How does a small protein hold on to a surface that mixes exposed hydrocarbon with clusters of charge? It must cover the greasy patches while giving a partner to each polar group it shields from water. That is the problem posed by our target, a 4'-phosphopantetheinyl transferase family protein from Pseudoramibacter alactolyticus.

Target sequence: MDKLMIYWAPAASLKGTVHSVIEELAARALRDQGVVPPVRFGRAAHGKPFLPDDPHRHFNGSHSGGIAVCAFWERPLGIDLQQVSAKPRAQAIARRLMHPNEVARLAASADAERLFFRLWAQKEAVMKATGDGFALPMSRFEVRQTGGGAQVVGVGLSGWTLAPVPGFPGFEAWVCVRGTVPVMAVRALPLR

Starting binder, 63 residues with two helices: MDFEGFTEESLEGGDWWSPVLDYLFDIVEENPDDEEFDDDYLEEVIDELLEYARELYRRRFGR

Co-folded model of the target and the binder:
């Protein structure tokens, strides 16, 4: 693979099958990539899905606000999508779940609503990229905002890189990869 | 505490934290005028939900 491929579709178009929403999107995306069905999905130790029949093809997905996404790359990755909306008590939830420096930044932000979902998407992308799930609590590491991206700060996390995924107005969409972020391509899946 | 609506189906994507967030927002939005649902109670709900989610995760994935 020479590009990080990102597919998206309306979540409603993916329901009503034997697959989860993300597995169905991934199966359709793999068919678009020329993989012959059926596609088998496995689960890693912390529940991250993977492709046992094609272990060099990594994928990860997310859905929010009626939109599902999945990403494919030749190295481990995570993707997260969060619809930005006004939610009550988001600051109190962040105070319990996020890093203290992030909580302080939220309290000082002129756009705390967007920053909350940005941080959530970034932190989810990191945790999904590492494959740790609940084994890596959100409060244990920090995501620092930079002038077009973000920096992950935490023990054992220095090799993970965050990048925004463009093309999702009203959402925060972020990928996390090991090492250098490749060129990204985003594709809608209105396919059958 | 009983967390109806947070089920094994929440595990299908391997994306535990976003279902936790969605569930918390649902609870908060369903109780907008409940004065007993203050920040101390919300902290208890978060702690109990995380413990429940970890137990469900453990049963689902054998950790």

Nothing here is measured: all structures and binding effects are computational predictions. Each step makes one or more substitutions in the current lead, which at first is the starting binder.

Problem: Are D15->T, R54->W and F61->Y, taken together, favourable or unfavourable for binding?

Solution: Neither; they look neutral in the prediction, and the lead stays. In the binder's loop, D15 forms a salt bridge with target K128 but lies near the like charges of D80 and E124. Threonine instead hydrogen-bonds to E124 and rests against K128 and G133. On the second helix, W54 only grazes target F134, where arginine packs, while Y61 adds target H46 to the existing G47 contact. Two backbone hydrogen bonds disappear elsewhere, so gains and losses may cancel.

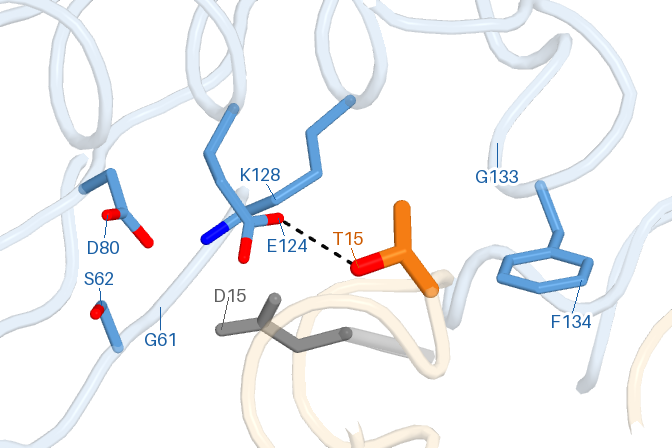
D15->T near target D80, E124 and K128, with the old side chain gray, the new one orange and target residues blue. Only one of the repeated predictions is pictured each time, with dashes for its possible hydrogen bonds; the text goes by what most predictions agree on, which may be fewer bonds.

Problem: Does S18->F, on the first helix, affect how the binder binds the target?

Solution: It seems to: predicted binding weakens, and we keep serine. Its hydroxyl hydrogen-bonds to target Q82, W120 and E124. Phenylalanine lies against Q82 and retains only the backbone bond to E124, probably leaving polar groups covered but unpaired.

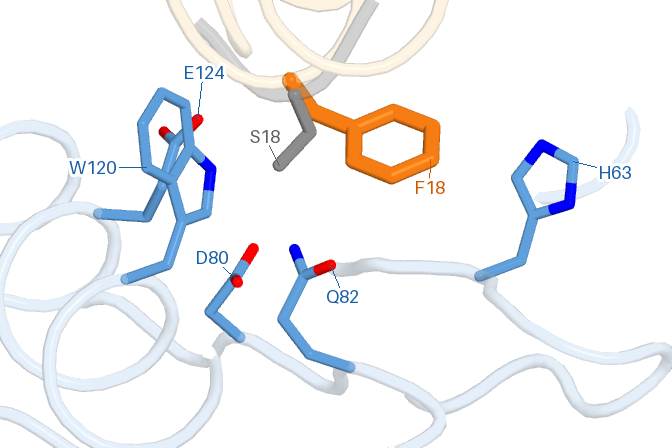
S18->F beside target Q82, W120 and E124.

Problem: What do L21->M, F25->L and F61->Q do to binding?

Solution: They are predicted to weaken it, so none is kept. On the first helix, L21 touches target F116 and W120, but methionine reaches only W120. F25 spans target K87, A90, I93, F116 and F117, whereas leucine keeps just K87 and F117. Q61 trades packing on target G47 for a hydrogen bond to the A45 backbone. Thinner hydrophobic packing is a plausible cause, though we cannot divide the blame.

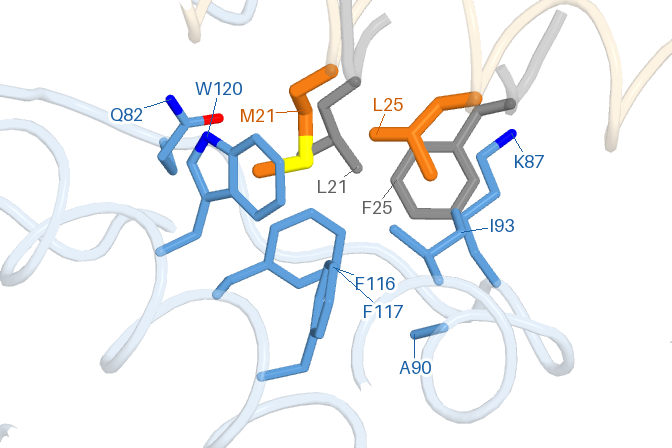
F25->L and L21->M among target K87, I93, F116, F117 and W120.

Problem: What consequence do E43->D, I46->D and Y57->L, all on the second helix, have for binding?

Solution: Predicted binding becomes far weaker, and the lead stands. The model cannot place this variant reliably, so we have only the old contacts to go on. E43 pairs with target R95, I46 nestles against I93, R96 and L97, and Y57 hydrogen-bonds to H46 while touching F134. Shortening an acid, putting charge on a greasy patch and removing a hydrogen-bonding ring could each do harm.

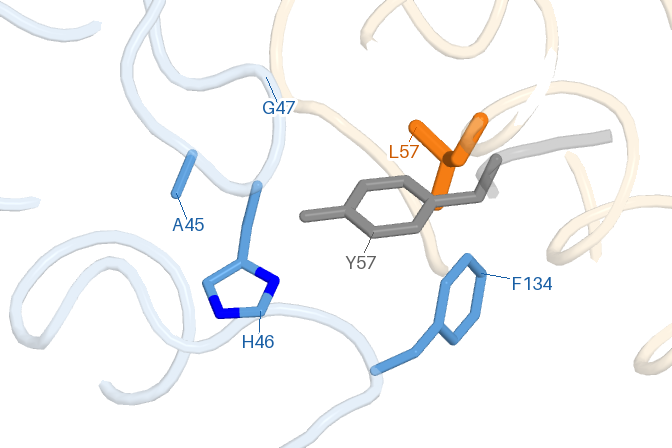
Y57->L near target H46, G47 and F134.

Problem: Is the combination of S18->Q, V28->A and F61->Y favourable or unfavourable for binding?

Solution: Favourable, by prediction, and this becomes the current lead. Glutamine keeps the hydrogen bonds to target Q82 and W120 and the backbone bond to E124, giving up serine's side-chain bond to E124. A28, on the first helix, touches target P88 and R89 just as valine does. Y61 leans on target H46 in place of G47. These contacts do not explain the gain, and no one substitution can claim it.

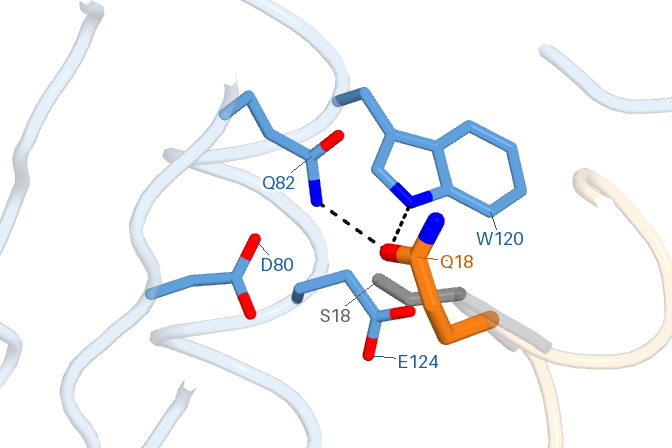
S18->Q with target Q82, W120 and E124.

Problem: Does W16->M, in the loop before the first helix, affect binding?

Solution: It doesn't appear to in the model, and tryptophan stays. Methionine loses the hydrogen bond to the backbone of target H46 but still covers G133 and F134. A flexible nonpolar chain may be enough here.

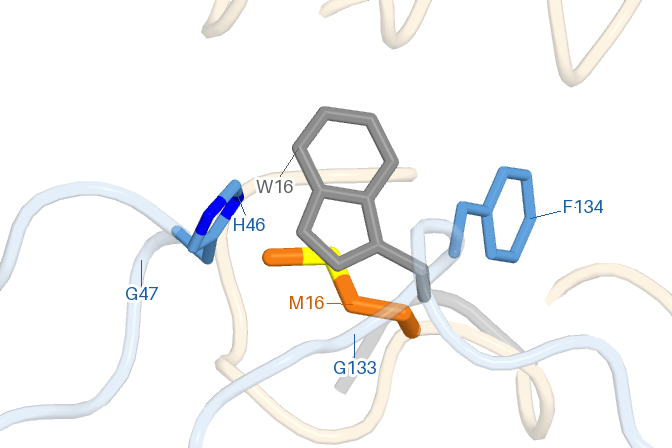
W16->M near target H46, G133 and F134.

Problem: What do A28->H, E43->L and Y61->Q do to binding?

Solution: They weaken it greatly in the prediction and are dropped. H28 still meets target P88 and R89, though with more bulk. L43 stays against target R96 but cannot make glutamate's salt bridge to R95. Q61 exchanges ring packing on target H46 for a bond to the A45 backbone. The binder's Q18 also loses its bond to target W120. The broken charge pair is one suspect among several.

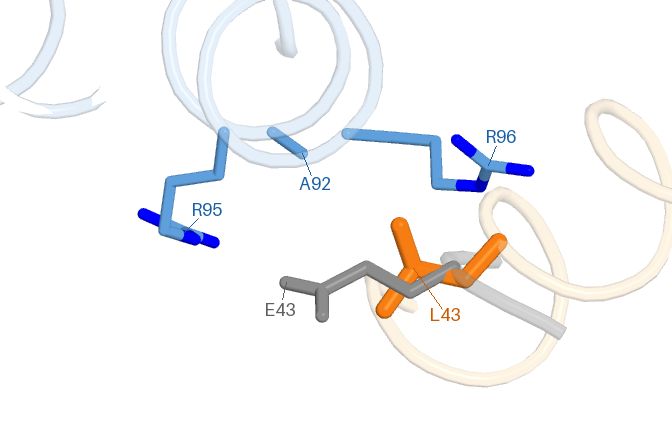
E43->L beside target A92, R95 and R96.

Problem: What consequence does F25->I, on the first helix, have for binding?

Solution: Binding is expected to become far weaker, so phenylalanine remains. Of its target partners K87, A90, I93, F116 and F117, isoleucine retains only F117, and the binder's A28 slips off target P88. Both side chains are hydrophobic, so shape is the likely issue: a short, branched chain cannot span what a flat ring does.

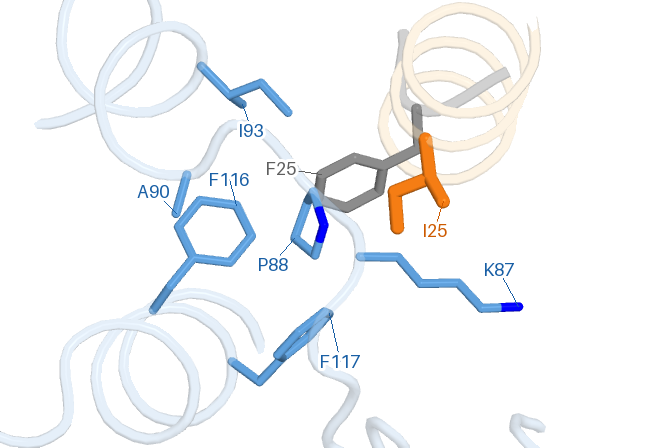
F25->I among target K87, A90, I93, F116 and F117.

Problem: Is F37->Y, in the loop between the helices, favourable or unfavourable for binding?

Solution: Unfavourable, according to the prediction, and it is not kept. Either residue hydrogen-bonds to target R89 through the backbone, so the contacts leave the cost of the added hydroxyl unexplained.

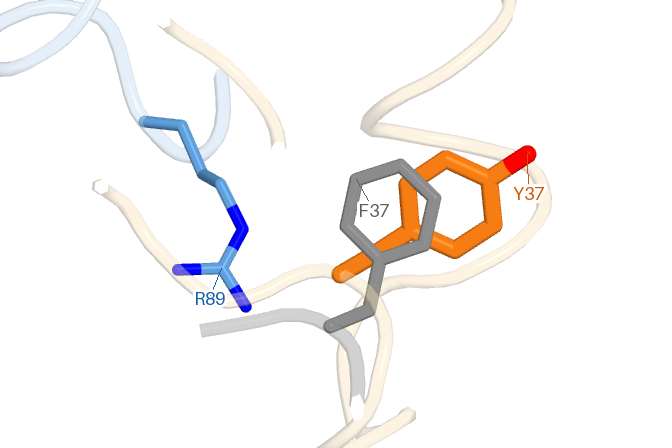
F37->Y near target R89.

Problem: Does L50->M, on the second helix, affect how the binder binds?

Solution: It doesn't appear to; computed binding is about the same, and leucine stays. Methionine keeps the contact with target L97 and extends to F134, while the binder's Q18 loses its bond to target W120. Either nonpolar chain seems to suit this patch.

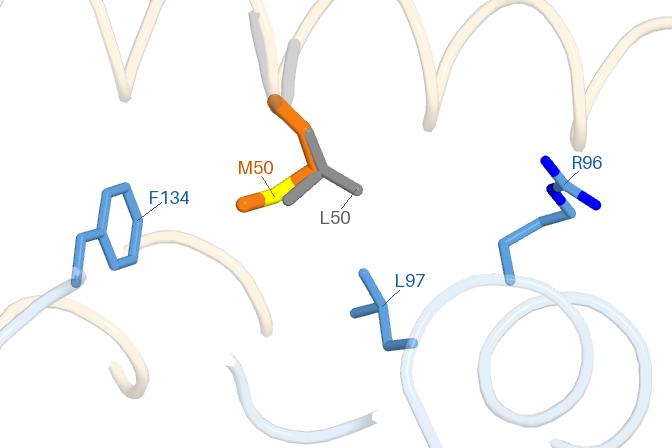
L50->M near target R96, L97 and F134.

Problem: What does L24->A, on the first helix, do to binding?

Solution: It strengthens predicted binding and gives us a new lead. Alanine touches target I93 just as leucine does, and the binder's E43 gains a contact with target A92. Perhaps the smaller side chain, which also favours a helix, lets the binder settle more comfortably. Here the gain does belong to a single substitution.

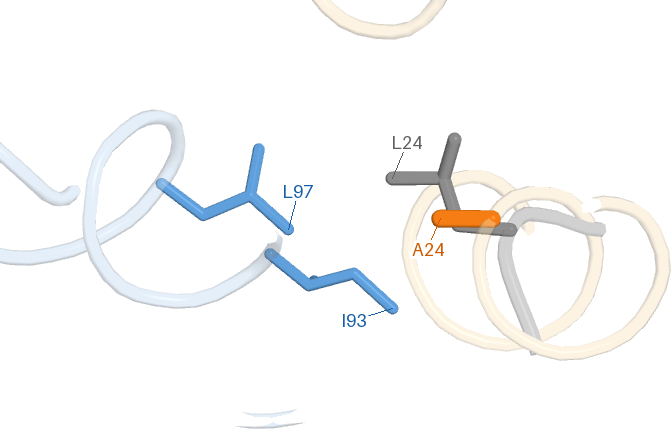
L24->A near target I93 and L97.

Problem: What consequence does F37->L, in the connecting loop, have for binding?

Solution: Modelled binding becomes weaker, and the lead is unchanged. The backbone bond to target R89 survives, but the binder's N31 and D33 lose their hold on that arginine, including D33's salt bridge. New packing on target I93 and L97 does not make up for it. Phenylalanine may help shape the loop around R89, a job even tyrosine seems to do less well.

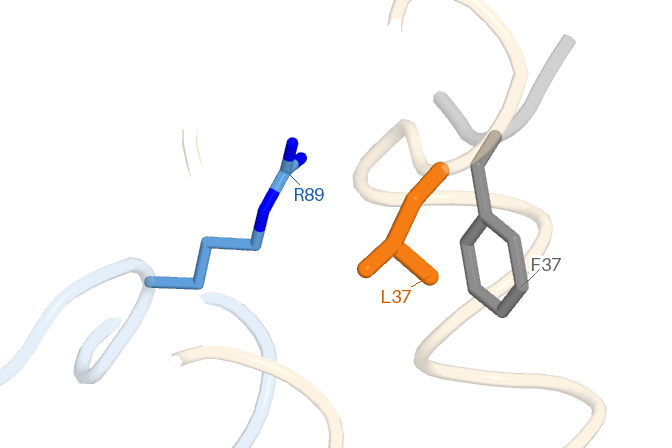
F37->L near target R89.

Problem: With A24 now next door, is F25->I favourable or unfavourable for binding?

Solution: Strongly unfavourable in the prediction, and again rejected. Isoleucine now touches only target K87, abandoning A90, I93, F116 and F117, and the binder's W17 loses contact with target W120. The need for the ring appears to hold with either neighbour.

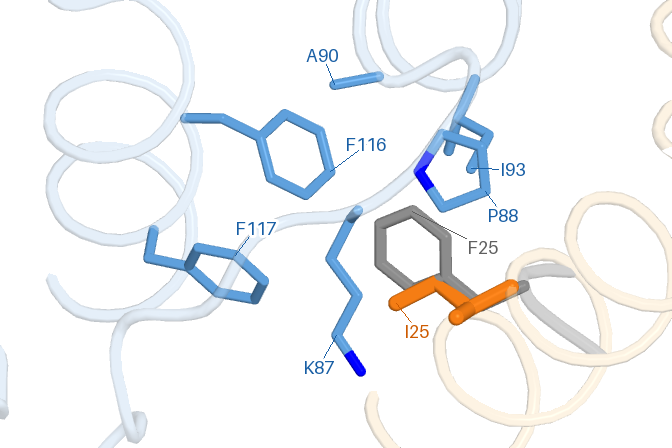
F25->I with target K87, I93, F116 and F117.

Problem: Do the loop substitutions D15->T, F37->L and D38->T affect binding?

Solution: They seem to: predicted binding weakens, and none is carried forward. T15 removes the charge near target D80 and E124 and lies against K128. L37 keeps its backbone bond to target R89, but T38 loses the one aspartate makes and scarcely reaches the arginine. The binder's N31 and D33 lose R89 contacts too. Since F37->L is unfavourable alone, it could account for the result.

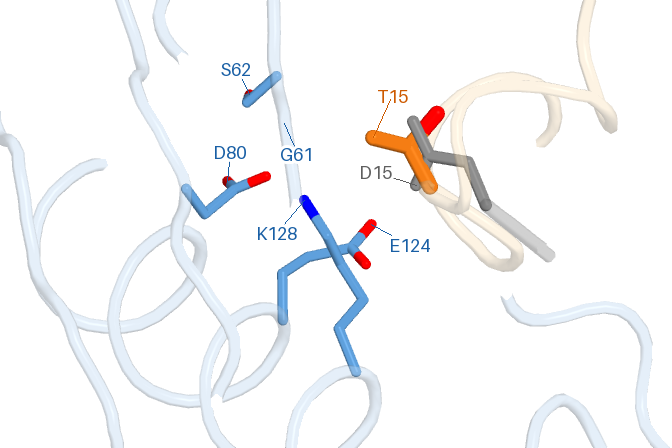
D15->T near target D80, E124 and K128.

Problem: What do G14->Q, Q18->N and E43->A do to binding?

Solution: They are expected to weaken it, so the lead stays. The binder's loop residue G14 bonds backbone to backbone with target G47; glutamine gives that up to hydrogen-bond with target N60 and G61 and pack against P49 and K128. N18 preserves glutamine's hydrogen bonds. A43 loses the salt bridge to target R95 and the contact with A92, touching only R96. Either lost interaction, at 14 or 43, might outweigh the new contacts.

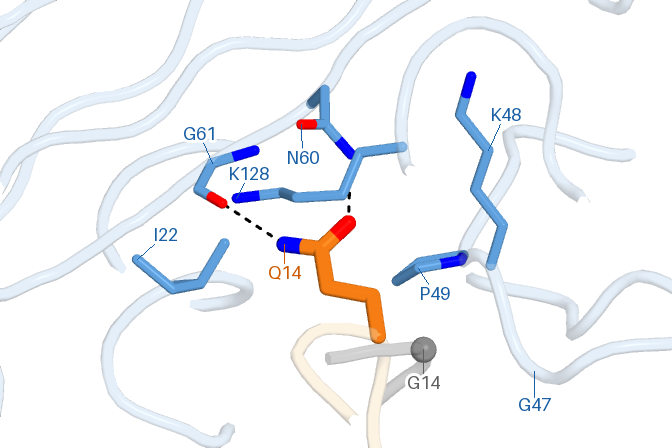
G14->Q among target G47, P49, N60, G61 and K128.

Problem: What consequence do W16->M, P32->E and G62->L have for binding?

Solution: None of note; predicted binding is unchanged, and so is the lead. Methionine keeps target F134 but gives up tryptophan's contacts with H46, G131 and G133. In the connecting loop, P32 only brushes target R89, whereas glutamate rests on P88. Position 62, in the binder's tail, makes no lasting contact either way. Once more, losing W16 seems tolerable.

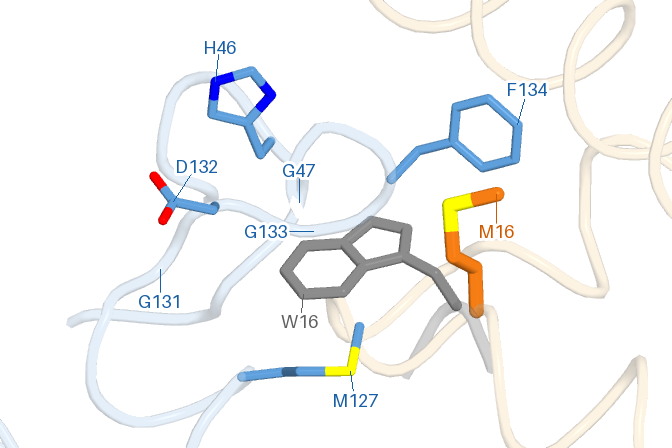
W16->M near target H46, G131, G133 and F134.

Problem: Is D26->E, on the first helix, favourable or unfavourable for binding?

Solution: Neither; it looks neutral in the model, and aspartate stays. Neither acid touches the target consistently, and the charge is conserved. A new bond from the binder's W17 to the backbone of target G133 brings no evident benefit.

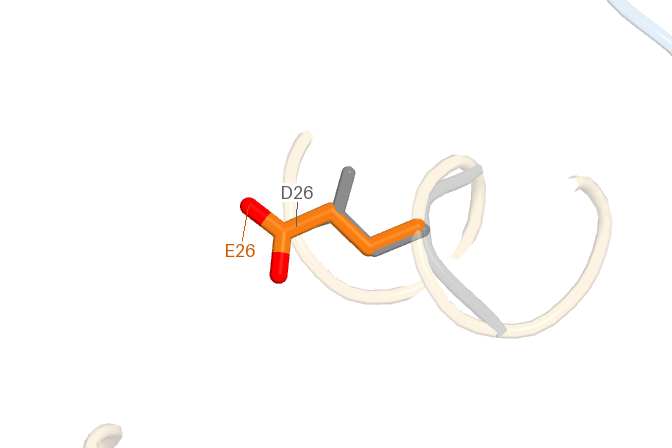
D26->E, with no target residue close enough to be drawn.

Problem: Does F37->Y affect binding in the lead that carries A24?

Solution: It seems to: computed binding weakens, and phenylalanine is retained. The backbone bond to target R89 persists, but the binder's D33 loses both its packing and its salt bridge there. This fits the inference that position 37 acts indirectly, through the shape of its loop.

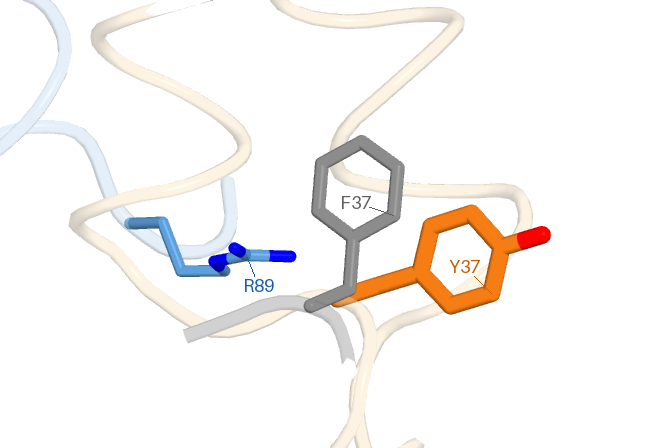
F37->Y beside target R89.

The best design overall carries S18->Q, L24->A, V28->A and F61->Y. It is predicted to bind better than the starting binder, with a confidently modelled interface.

Final binder: MDFEGFTEESLEGGDWWQPVLDYAFDIAEENPDDEEFDDDYLEEVIDELLEYARELYRRRYGR

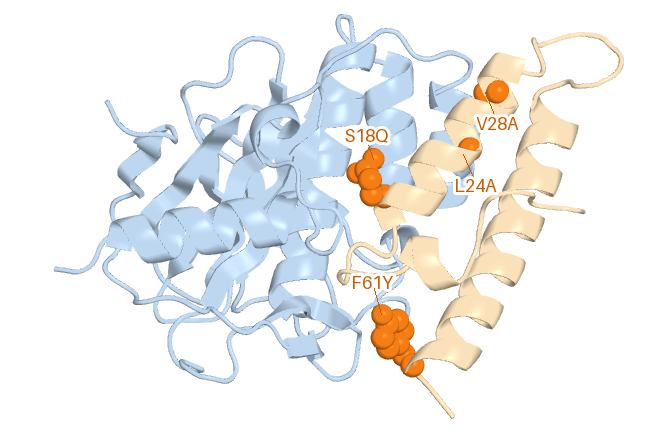
The whole final complex, with the target pale blue, the binder pale orange and side chains that differ from the start as orange spheres.

So what does this target want? The predictions favour a hydrophobic first helix, most clearly phenylalanine at 25 against target I93, F116 and F117, with W17 and L21 covering target W120. They favour alanine at 24 and are compatible with it at 28. Position 18 suits a hydrogen-bonding side chain facing target Q82 and W120; the best design uses glutamine.

Target R89, R95 and R96 are met by the binder's acids D33, D39, E43 and D47, and by a connecting loop that does best with phenylalanine at 37. Along the second helix, nonpolar I46 and L50 cover target I93 and L97, while Y57 and, just beyond it, Y61 meet target H46. Positions 16 and 50 tolerate methionine, and 26 accepts either acid.

The predictions argue against isoleucine at 25, phenylalanine at 18, and leucine or tyrosine at 37. Every variant that replaces E43 or puts glutamine at 61 also fares worse, though always alongside other substitutions, so those warnings are less certain.